# Designing a nanobody against Tsr0427

The target was Tsr0427, a protein from Cyanophyceae, or possibly one domain of it.

Target sequence: MISKCFDDGPANVILDLSKIEFIDSSGLGILVQLAKKAQERQGQLQIVTNPRVTQTVKLVRLENFLSLQPDLATAIAKISGESPSQ

The site combined helices, carrying target Ser25, Leu28, Val32, Thr56, Leu59 and Val60, with loops carrying Phe22, Arg61, Leu62 and Phe65. The binder was a 119-residue nanobody.

Starting sequence: QVQLVESGGGLVQAGGSLRLSCTASGRITSNYAFAWFRQAPGKEREFLATVLWRDGITYYMDSVKGRFTISRDKGKNTVYLQMDSLKPEDTAVYYCTAVDFRTGENEYWGQGTQVTVSS

Predicted complex (target, then binder):
């Protein structure tokens, strides 16, 4: 996890949900709030998912808002910007 | 089983406002999500906004963010779409949907309500 230190850099969060079997409405609400908070800080929320969690996110139409990744390595790559820039 | 009935559509001038209602009959449990879609003539159906039934948490597509507000009233089993600053390109049939995302077995659709925005 990369967090913003006072006024420096974007705040980035990785949540690993790969081992949960179901996410309910309160859990989805928390994900949305965390994603919004990350955006406000010019950072990212990256979510390591599994097929069941992905299905739930798609059913509620949040797949274009929540960034879902298949594994931790991919989530880290998204935050670090695997591209050469910084 | 859930049935959805939309209402509140009509003809409105550009810059005006409308509030759409979607009343659900049947049992709505805490793991439901509602959404609004629209379909303009000759275009594909477009997702607009979603609301989680339990806590009222919302998400909006950029095309309507800031102009449209989705909300729900549990006491009336109703979801709303408040549409402000309407533009001619908002002209479409508007559909309400509901899904129990715990099971995913049933996605319910209303019959739609026409919104026409004149110049």
């Amino acid at each position: 996890m990369i967090s913003k230190c006072f006024d420096d850099g974007p705040a980035n969060v990785i949540l690993d949900l790969s081992k949960i079997e179901f996410i309910d409405s309160s859990g989805l609400g928390i994900l949305v709030q965390l994603a919004k908070k990350a955006q406000e800080r010019q950072g990212q929320l990256q979510i390591v998912t599994n097929p069941r969690v992905t299905q739930t996110v798609k059913l509620v139409r949040l797949e274009n808002f929540l960034s879902l990744q298949p594994d931790l390595a991919t989530a880290i790559a998204k935050i670090s910007g695997e591209s050469p820039s910084q | 089983q859930v049935q959805l009935v939309e209402s509140g559509g009509g003809l409105v001038q550009a810059g005006g406002s409308l509030r759409l209602s979607c009343t659900a009959s049947g049992r709505i449990t805490s793991n439901y999500a509602f959404a609004w879609f629209r379909q303009a003539p000759g275009k594909e159906r477009e997702f607009l906004a979603t609301v989680l039934w339990r806590d009222g948490i919302t998400y909006y597509m950029d095309s309507v963010k800031g102009r449209f507000t989705i909300s729900r009233d549990k006491g009336k089993n109703t979801v709303y779409l408040q549409m402000d600053s309407l533009k001619p390109e908002d002209t479409a049939v508007y559909y309400c949907t509901a899904v129990d995302f715990r099971t995913g077995e049933n996605e319910y659709w209303g019959q739609g309500t026409q919104v026409t925005v004149s110049s």

Numbering is sequential along each chain, rather than by an antibody scheme. Every complex was modelled, so all structures and binding outcomes here are predictions, not measurements. Each round changed the incumbent, the best design so far, and was ranked against it. Residues belong to the binder unless marked as the target's.

## Round 1: I57V and F101Y

Ile57 in CDR2 lay against target Gly29 and Val32, while Phe101 in CDR3 nestled among target Phe22, Asp24, Ser25, Leu28, Thr56, Leu59 and Val60. The variant ranked far lower and had no reliable binding geometry. Tyrosine's hydroxyl may have been costly in that largely nonpolar pocket, though the changes were not separated.

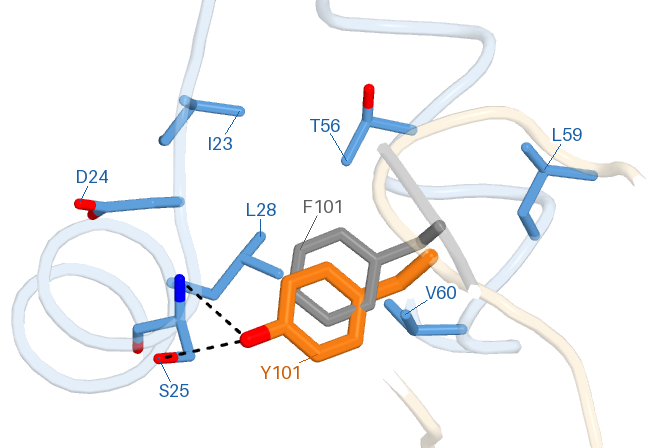
F101Y near target Leu28, Thr56 and Val60, with the old side chain gray, the new one orange and target residues blue. The close-ups each come from a single predicted structure, whose polar contacts are dashed; the description keeps to bonds found in a majority of the models.

## Round 2: N31P

Asn31 in CDR1 hydrogen-bonded to the backbone of target Ser25. With proline, the design ranked far lower. Pro31 only grazed that serine, while Asp55 gained a bond to the backbone of target Ser26. Proline restricts the backbone and may have distorted CDR1.

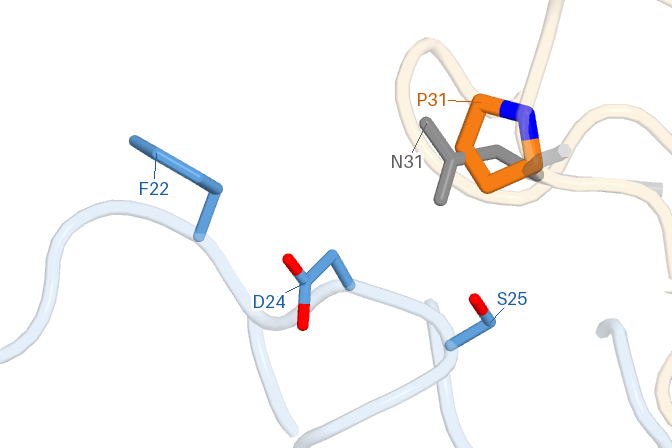
N31P beside target Phe22, Asp24 and Ser25.

## Round 3: T58I and F101L

Thr58 in CDR2 bonded through its backbone to target Lys36, and Phe101 occupied its pocket. This pair ranked far lower, and the complex could not be modelled with confidence. Leucine is nonpolar but smaller than phenylalanine, so it may have underfilled the pocket.

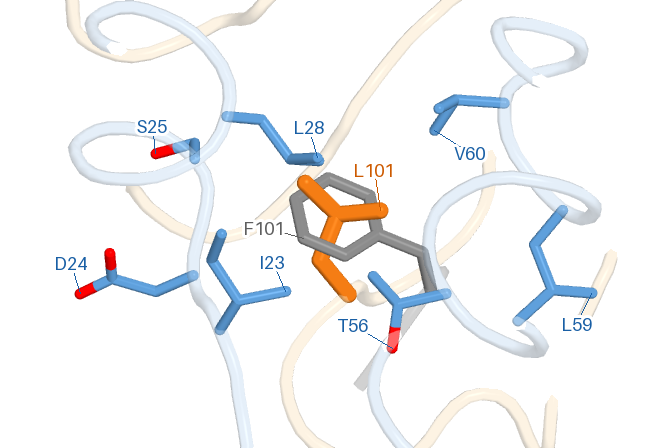
F101L among target Leu28, Thr56, Leu59 and Val60.

## Round 4: R54S and D55W

In CDR2, Arg54 rested on target Ser25 and Asp55 brushed target Ser26. The design ranked lower. Ser54 kept only marginal contact, whereas Trp55 covered both target serines and hydrogen-bonded to Ser26. Ile57 lost target Gly29, suggesting that the bulky indole displaced the loop.

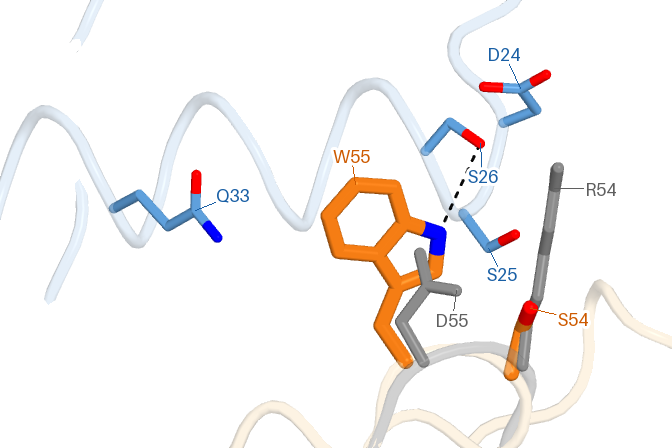
R54S and D55W near target Ser25 and Ser26.

## Round 5: Y59I and F101Y

Tyr59 in CDR2 leaned on target Leu62 and Phe65, and Phe101 sat in the pocket by target Leu28. The result ranked far lower, with no dependable pose. Every variant replacing Phe101 had now fared this way, making it the likely common cause, although it was never changed alone.

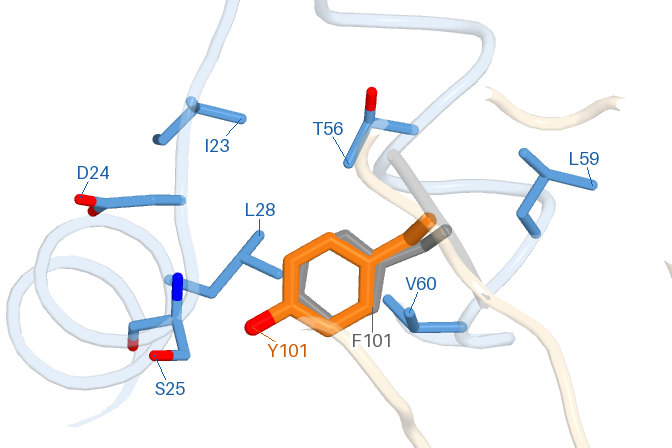
F101Y with target Ser25, Leu28, Leu59 and Val60.

## Round 6: A33I and T50Y

Ala33 in CDR1 touched target Val60, and Thr50 in CDR2 hydrogen-bonded to that valine's backbone. Enlarging both ranked far lower and left the pose uncertain. Small residues probably let the binder approach closely here, and either replacement could have crowded the contact.

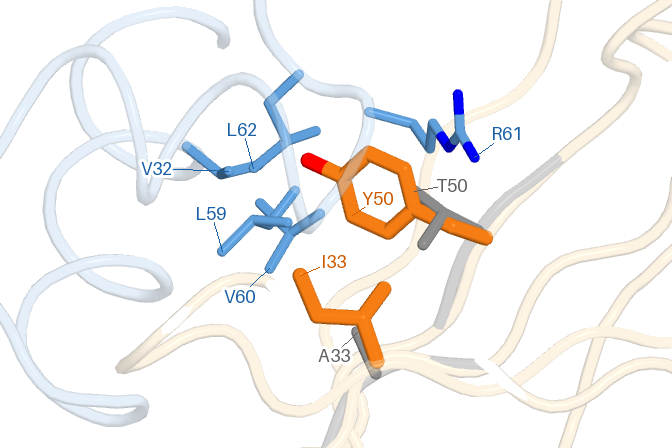
A33I and T50Y, overlaid on the incumbent's pose, near target Val60 and Arg61.

## Round 7: D55L and Y59N

Asp55 skimmed target Ser26, while Tyr59 contacted target Leu62 and Phe65. The ranking was about level, so the incumbent stayed. Leu55 made little contact and Asn59 kept only target Leu62. Asn31 and Thr58 lost their hydrogen bonds, but Ser30's backbone bonded to target Ser25 and Thr50 met target Arg61. Gains and losses may have balanced.

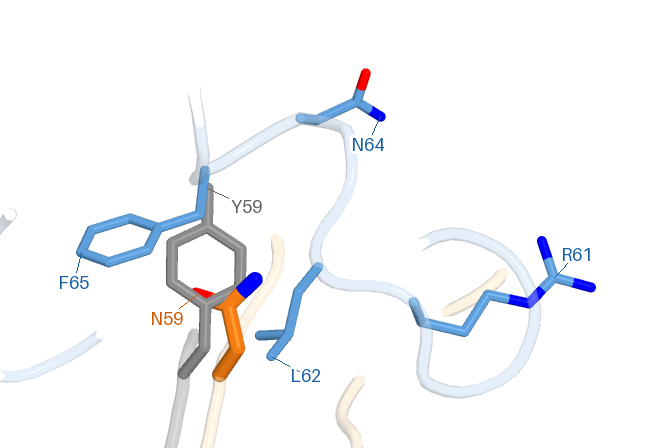
Y59N near target Leu62 and Phe65.

## Round 8: N31T and G104M

Asn31 bonded to target Ser25, and Gly104 in CDR3 lay at the edge of target Leu59. Together the changes ranked lower. Met104 spread over target Arg52, Gln55, Thr56 and Leu59, but Thr31 merely grazed target Phe22 and Thr58 lost its bond. Added contact did not guarantee improvement; either change may have unsettled the fit.

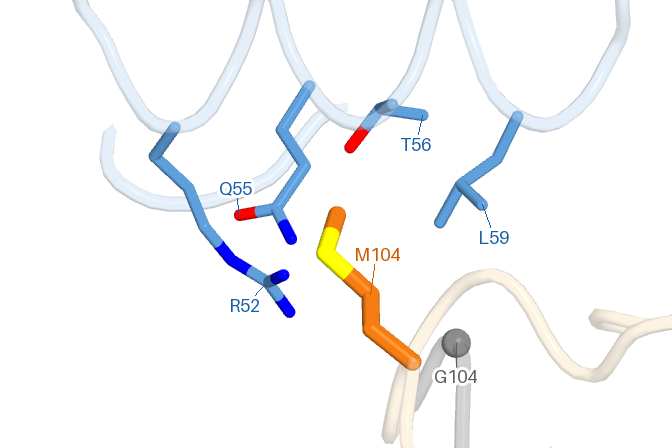
G104M beside target Arg52, Gln55, Thr56 and Leu59.

## Round 9: S30Q and E107G

Ser30 in CDR1 lightly touched target Ser25, and Glu107 in CDR3 formed a salt bridge with target Arg61. The variant ranked lower. Gln30 remained peripheral, and Gly107 had no lasting contact. Glycine may have loosened CDR3 while offering nothing in exchange for the salt bridge.

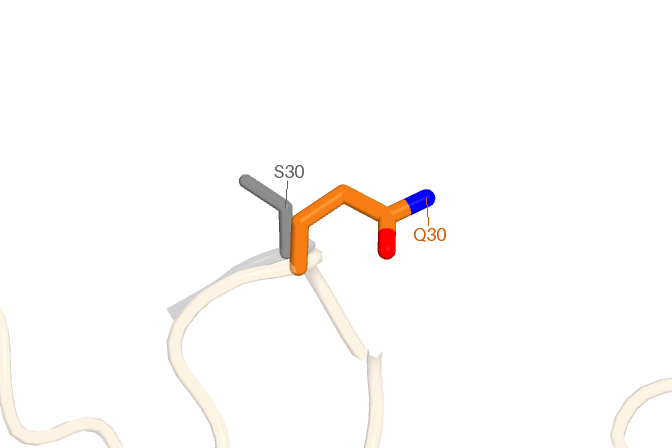
S30Q, with no target residue close enough to draw.

## Round 10: T58R and G104A

Thr58 made its backbone bond to target Lys36, and Gly104 bordered target Leu59. The design ranked about the same and was not kept. Arg58 made no persistent contact, Ala104 brushed target Gln55 and Leu59, and Thr50 reached target Arg61. The bond at position 58 appeared dispensable.

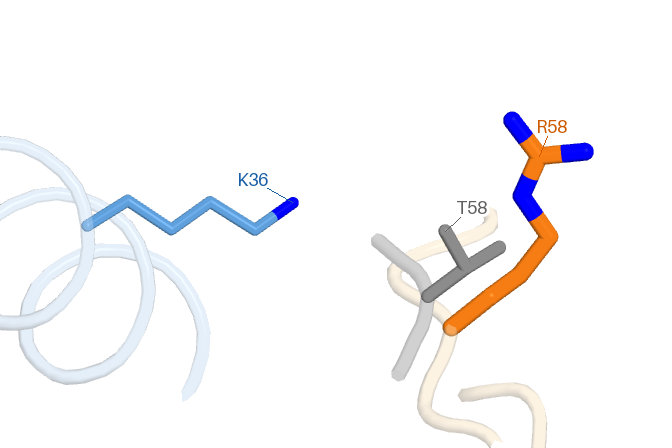
T58R near target Lys36.

## Round 11: D55N

Asp55 had only a glancing contact with target Ser26. Its amide counterpart ranked higher and became the incumbent. Asn55 rested on target Ser25 and hydrogen-bonded to its backbone. Leu52 also reached that serine and Thr50 met target Arg61, while Asn31 and Thr58 lost their bonds. Unlike aspartate, asparagine can donate a hydrogen bond, which probably let a similarly sized residue secure CDR2.

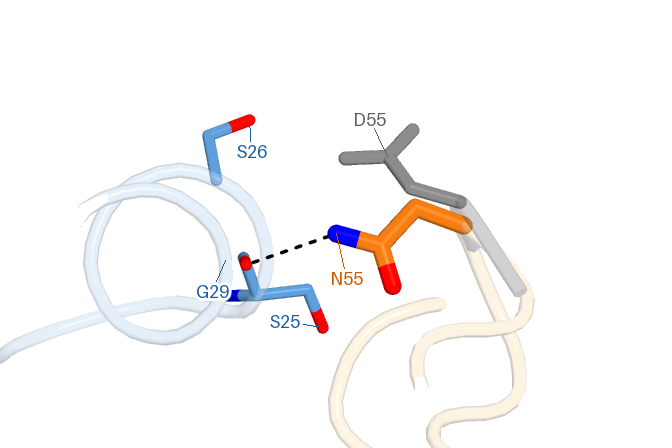
D55N beside target Ser25, Ser26 and Gly29.

## Round 12: Y59Q and G104A

Tyr59 lay against target Leu62 and Phe65, and Gly104 scarcely reached target Leu59. The pair ranked higher, and both changes were carried forward. Gln59 preserved the contacts of tyrosine, including the one the shorter asparagine had missed, while Ala104 skimmed target Gln55 and Leu59. These nearly unchanged contacts did not explain the gain or show which change produced it.

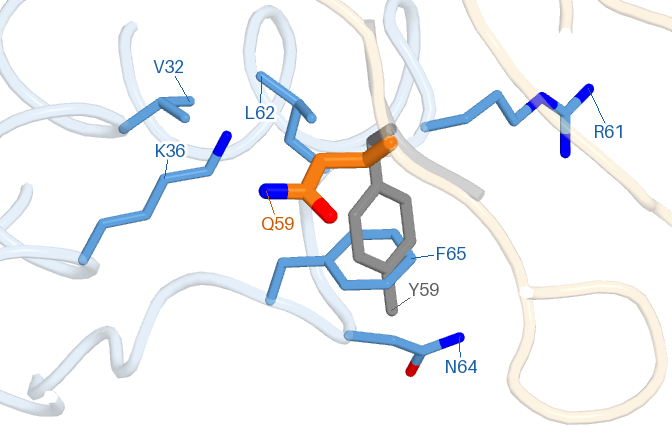
Y59Q near target Val32, Leu62 and Phe65.

## Round 13: N106P

Asn106 in CDR3 had no regular contact with the target. Proline ranked about level, leaving the incumbent in place. It too stayed clear of the target, and the loop apparently tolerated its rigidity.

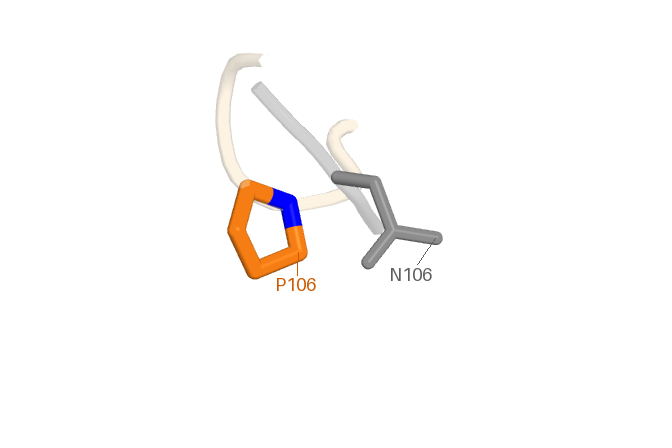
N106P, with no target residue within drawing range.

## Round 14: S30F and R102L

Ser30 grazed target Ser25. Arg102 in CDR3 lay on target Phe22 and bonded through its backbone to target Arg52. The design ranked lower. Phe30 added little and Leu102 retained arginine's contacts, but Phe101 lost target Phe22. A small shift of that ring, or the cost of exposed nonpolar groups, could have been responsible.

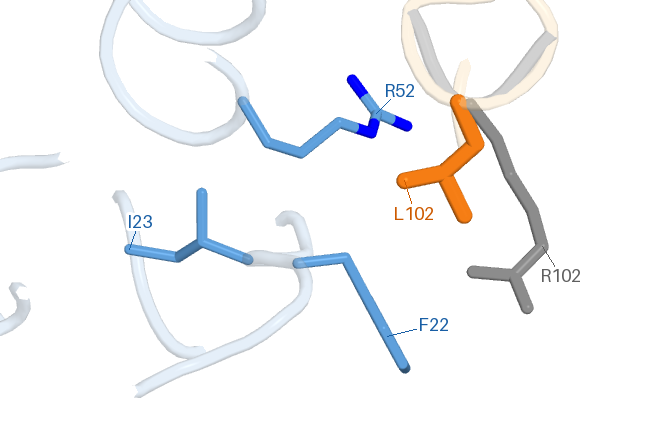
R102L with target Phe22, Ile23 and Arg52.

## Round 15: D100N

Asp100 neighboured Phe101 but made no sustained target contact. The ranking was essentially unchanged, and the incumbent stood. Asn100 did not engage the target either, so the charge here seemed to matter little.

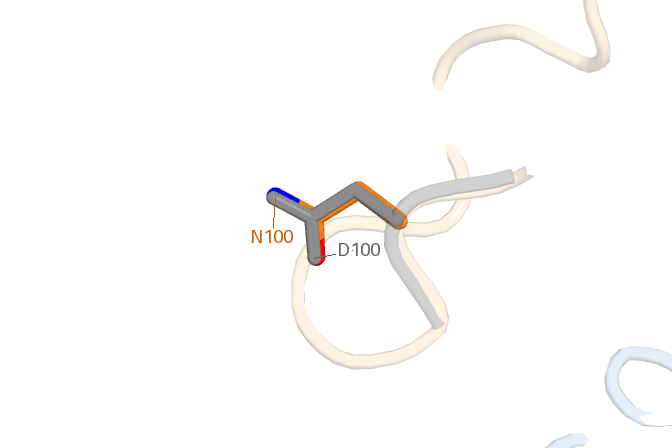
D100N, with no target residue near enough to show.

## Round 16: S30V and L52Y

Ser30 sat at the fringe of target Ser25, while Leu52 in CDR2 fitted against target Ser25, Leu28 and Val60. The variant ranked far lower, without a credible pose. Given Leu52's closer involvement, the likelier cause was a tyrosine too large for its space.

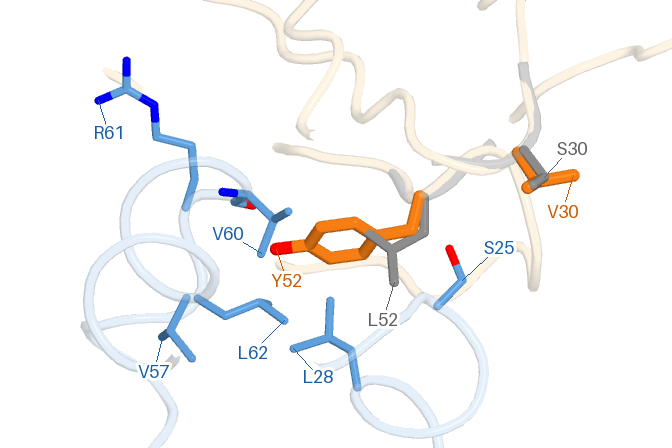
S30V and L52Y, overlaid on the incumbent's pose, with target Ser25, Leu28 and Val60.

## Round 17: I57V and E107P

Ile57 contacted target Gly29 and Val32, and Glu107 paired with target Arg61. This design ranked higher and replaced the incumbent. Val57 kept isoleucine's contacts, Gln59 gained target Val32, and Pro107 had no stable contact. The smaller valine may have made room for Gln59, or proline may have stiffened CDR3. Either way, the salt bridge was not essential, and valine's success here pointed further to F101Y in round 1.

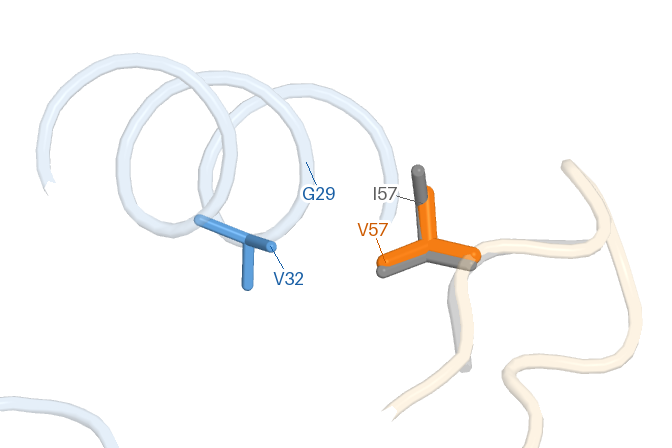
I57V against target Gly29 and Val32.

## Round 18: L52F and A104G

Leu52 met target Ser25, Leu28 and Val60, and Ala104 brushed target Gln55 and Leu59. The pair ranked far lower, and no trustworthy pose emerged. Glycine at 104 had been compatible with earlier incumbents, so suspicion again fell on an aromatic ring crowding position 52.

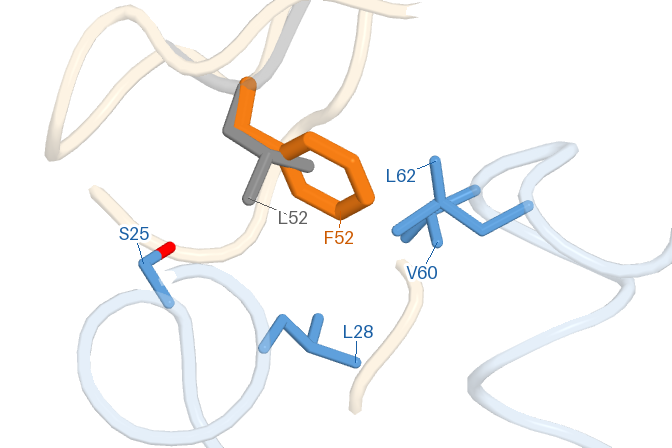
L52F, overlaid on the incumbent's pose, near target Leu28, Val60 and Leu62.

## Round 19: S30R and R54S

Ser30 only skimmed target Ser25, while Arg54 lay on it and hydrogen-bonded to target Ser26. The variant ranked about the same and was not adopted. Arg30 stayed marginal, and Ser54 bonded to target Ser25. A short polar residue could apparently serve here, which made D55W the likelier problem in round 4.

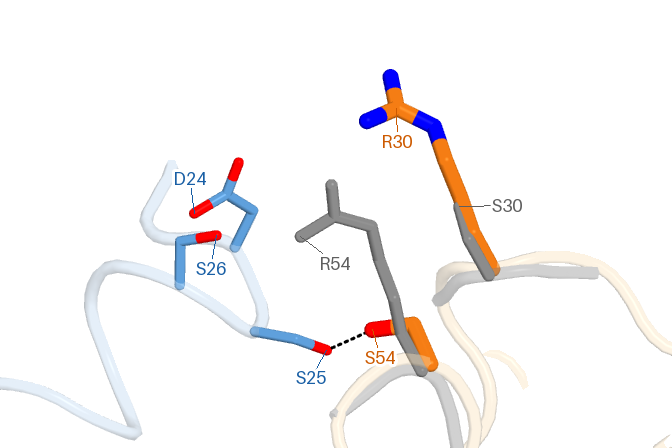
S30R and R54S near target Asp24, Ser25 and Ser26.

## The final design

The round 17 design was the best overall. It carried D55N, I57V, Y59Q, G104A and E107P, ranked far higher than the start and had a confidently predicted interface.

Final sequence: QVQLVESGGGLVQAGGSLRLSCTASGRITSNYAFAWFRQAPGKEREFLATVLWRNGVTQYMDSVKGRFTISRDKGKNTVYLQMDSLKPEDTAVYYCTAVDFRTAENPYWGQGTQVTVSS

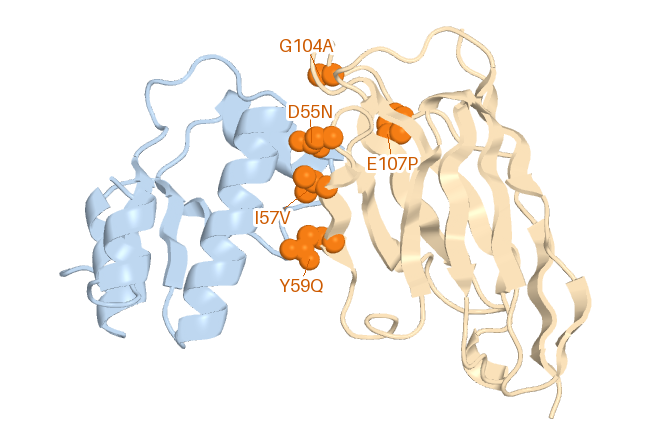
The final complex, with the target pale blue, the binder pale orange and the changed side chains as orange spheres.

## What this target wants

The predictions favored a close-fitting nonpolar center: Phe101 among target Phe22, Leu28, Thr56, Leu59 and Val60, Leu52 against target Leu28 and Val60, and Val99 on target Leu59. Small residues at 33 and 50 suited target Val60, with Thr50 bonding to its backbone. Framework Phe37 and Phe47 lay against target Arg61 but were never varied.

At the rim, the models favored polar residues by target Ser25 and Ser26, above all Asn55, the only improvement isolated by a single change. Val57 suited target Gly29 and Val32, and Gln59 spanned target Val32, Leu62 and Phe65. Ala104 and Pro107 accompanied gains despite little or no contact.

The predictions argued against proline at 31 and, on evidence from paired changes, against replacing Phe101, placing aromatics at 52, enlarging 33 and 50 together, or putting tryptophan at 55. Preserving the central fit appeared to matter more than adding contact at the edges.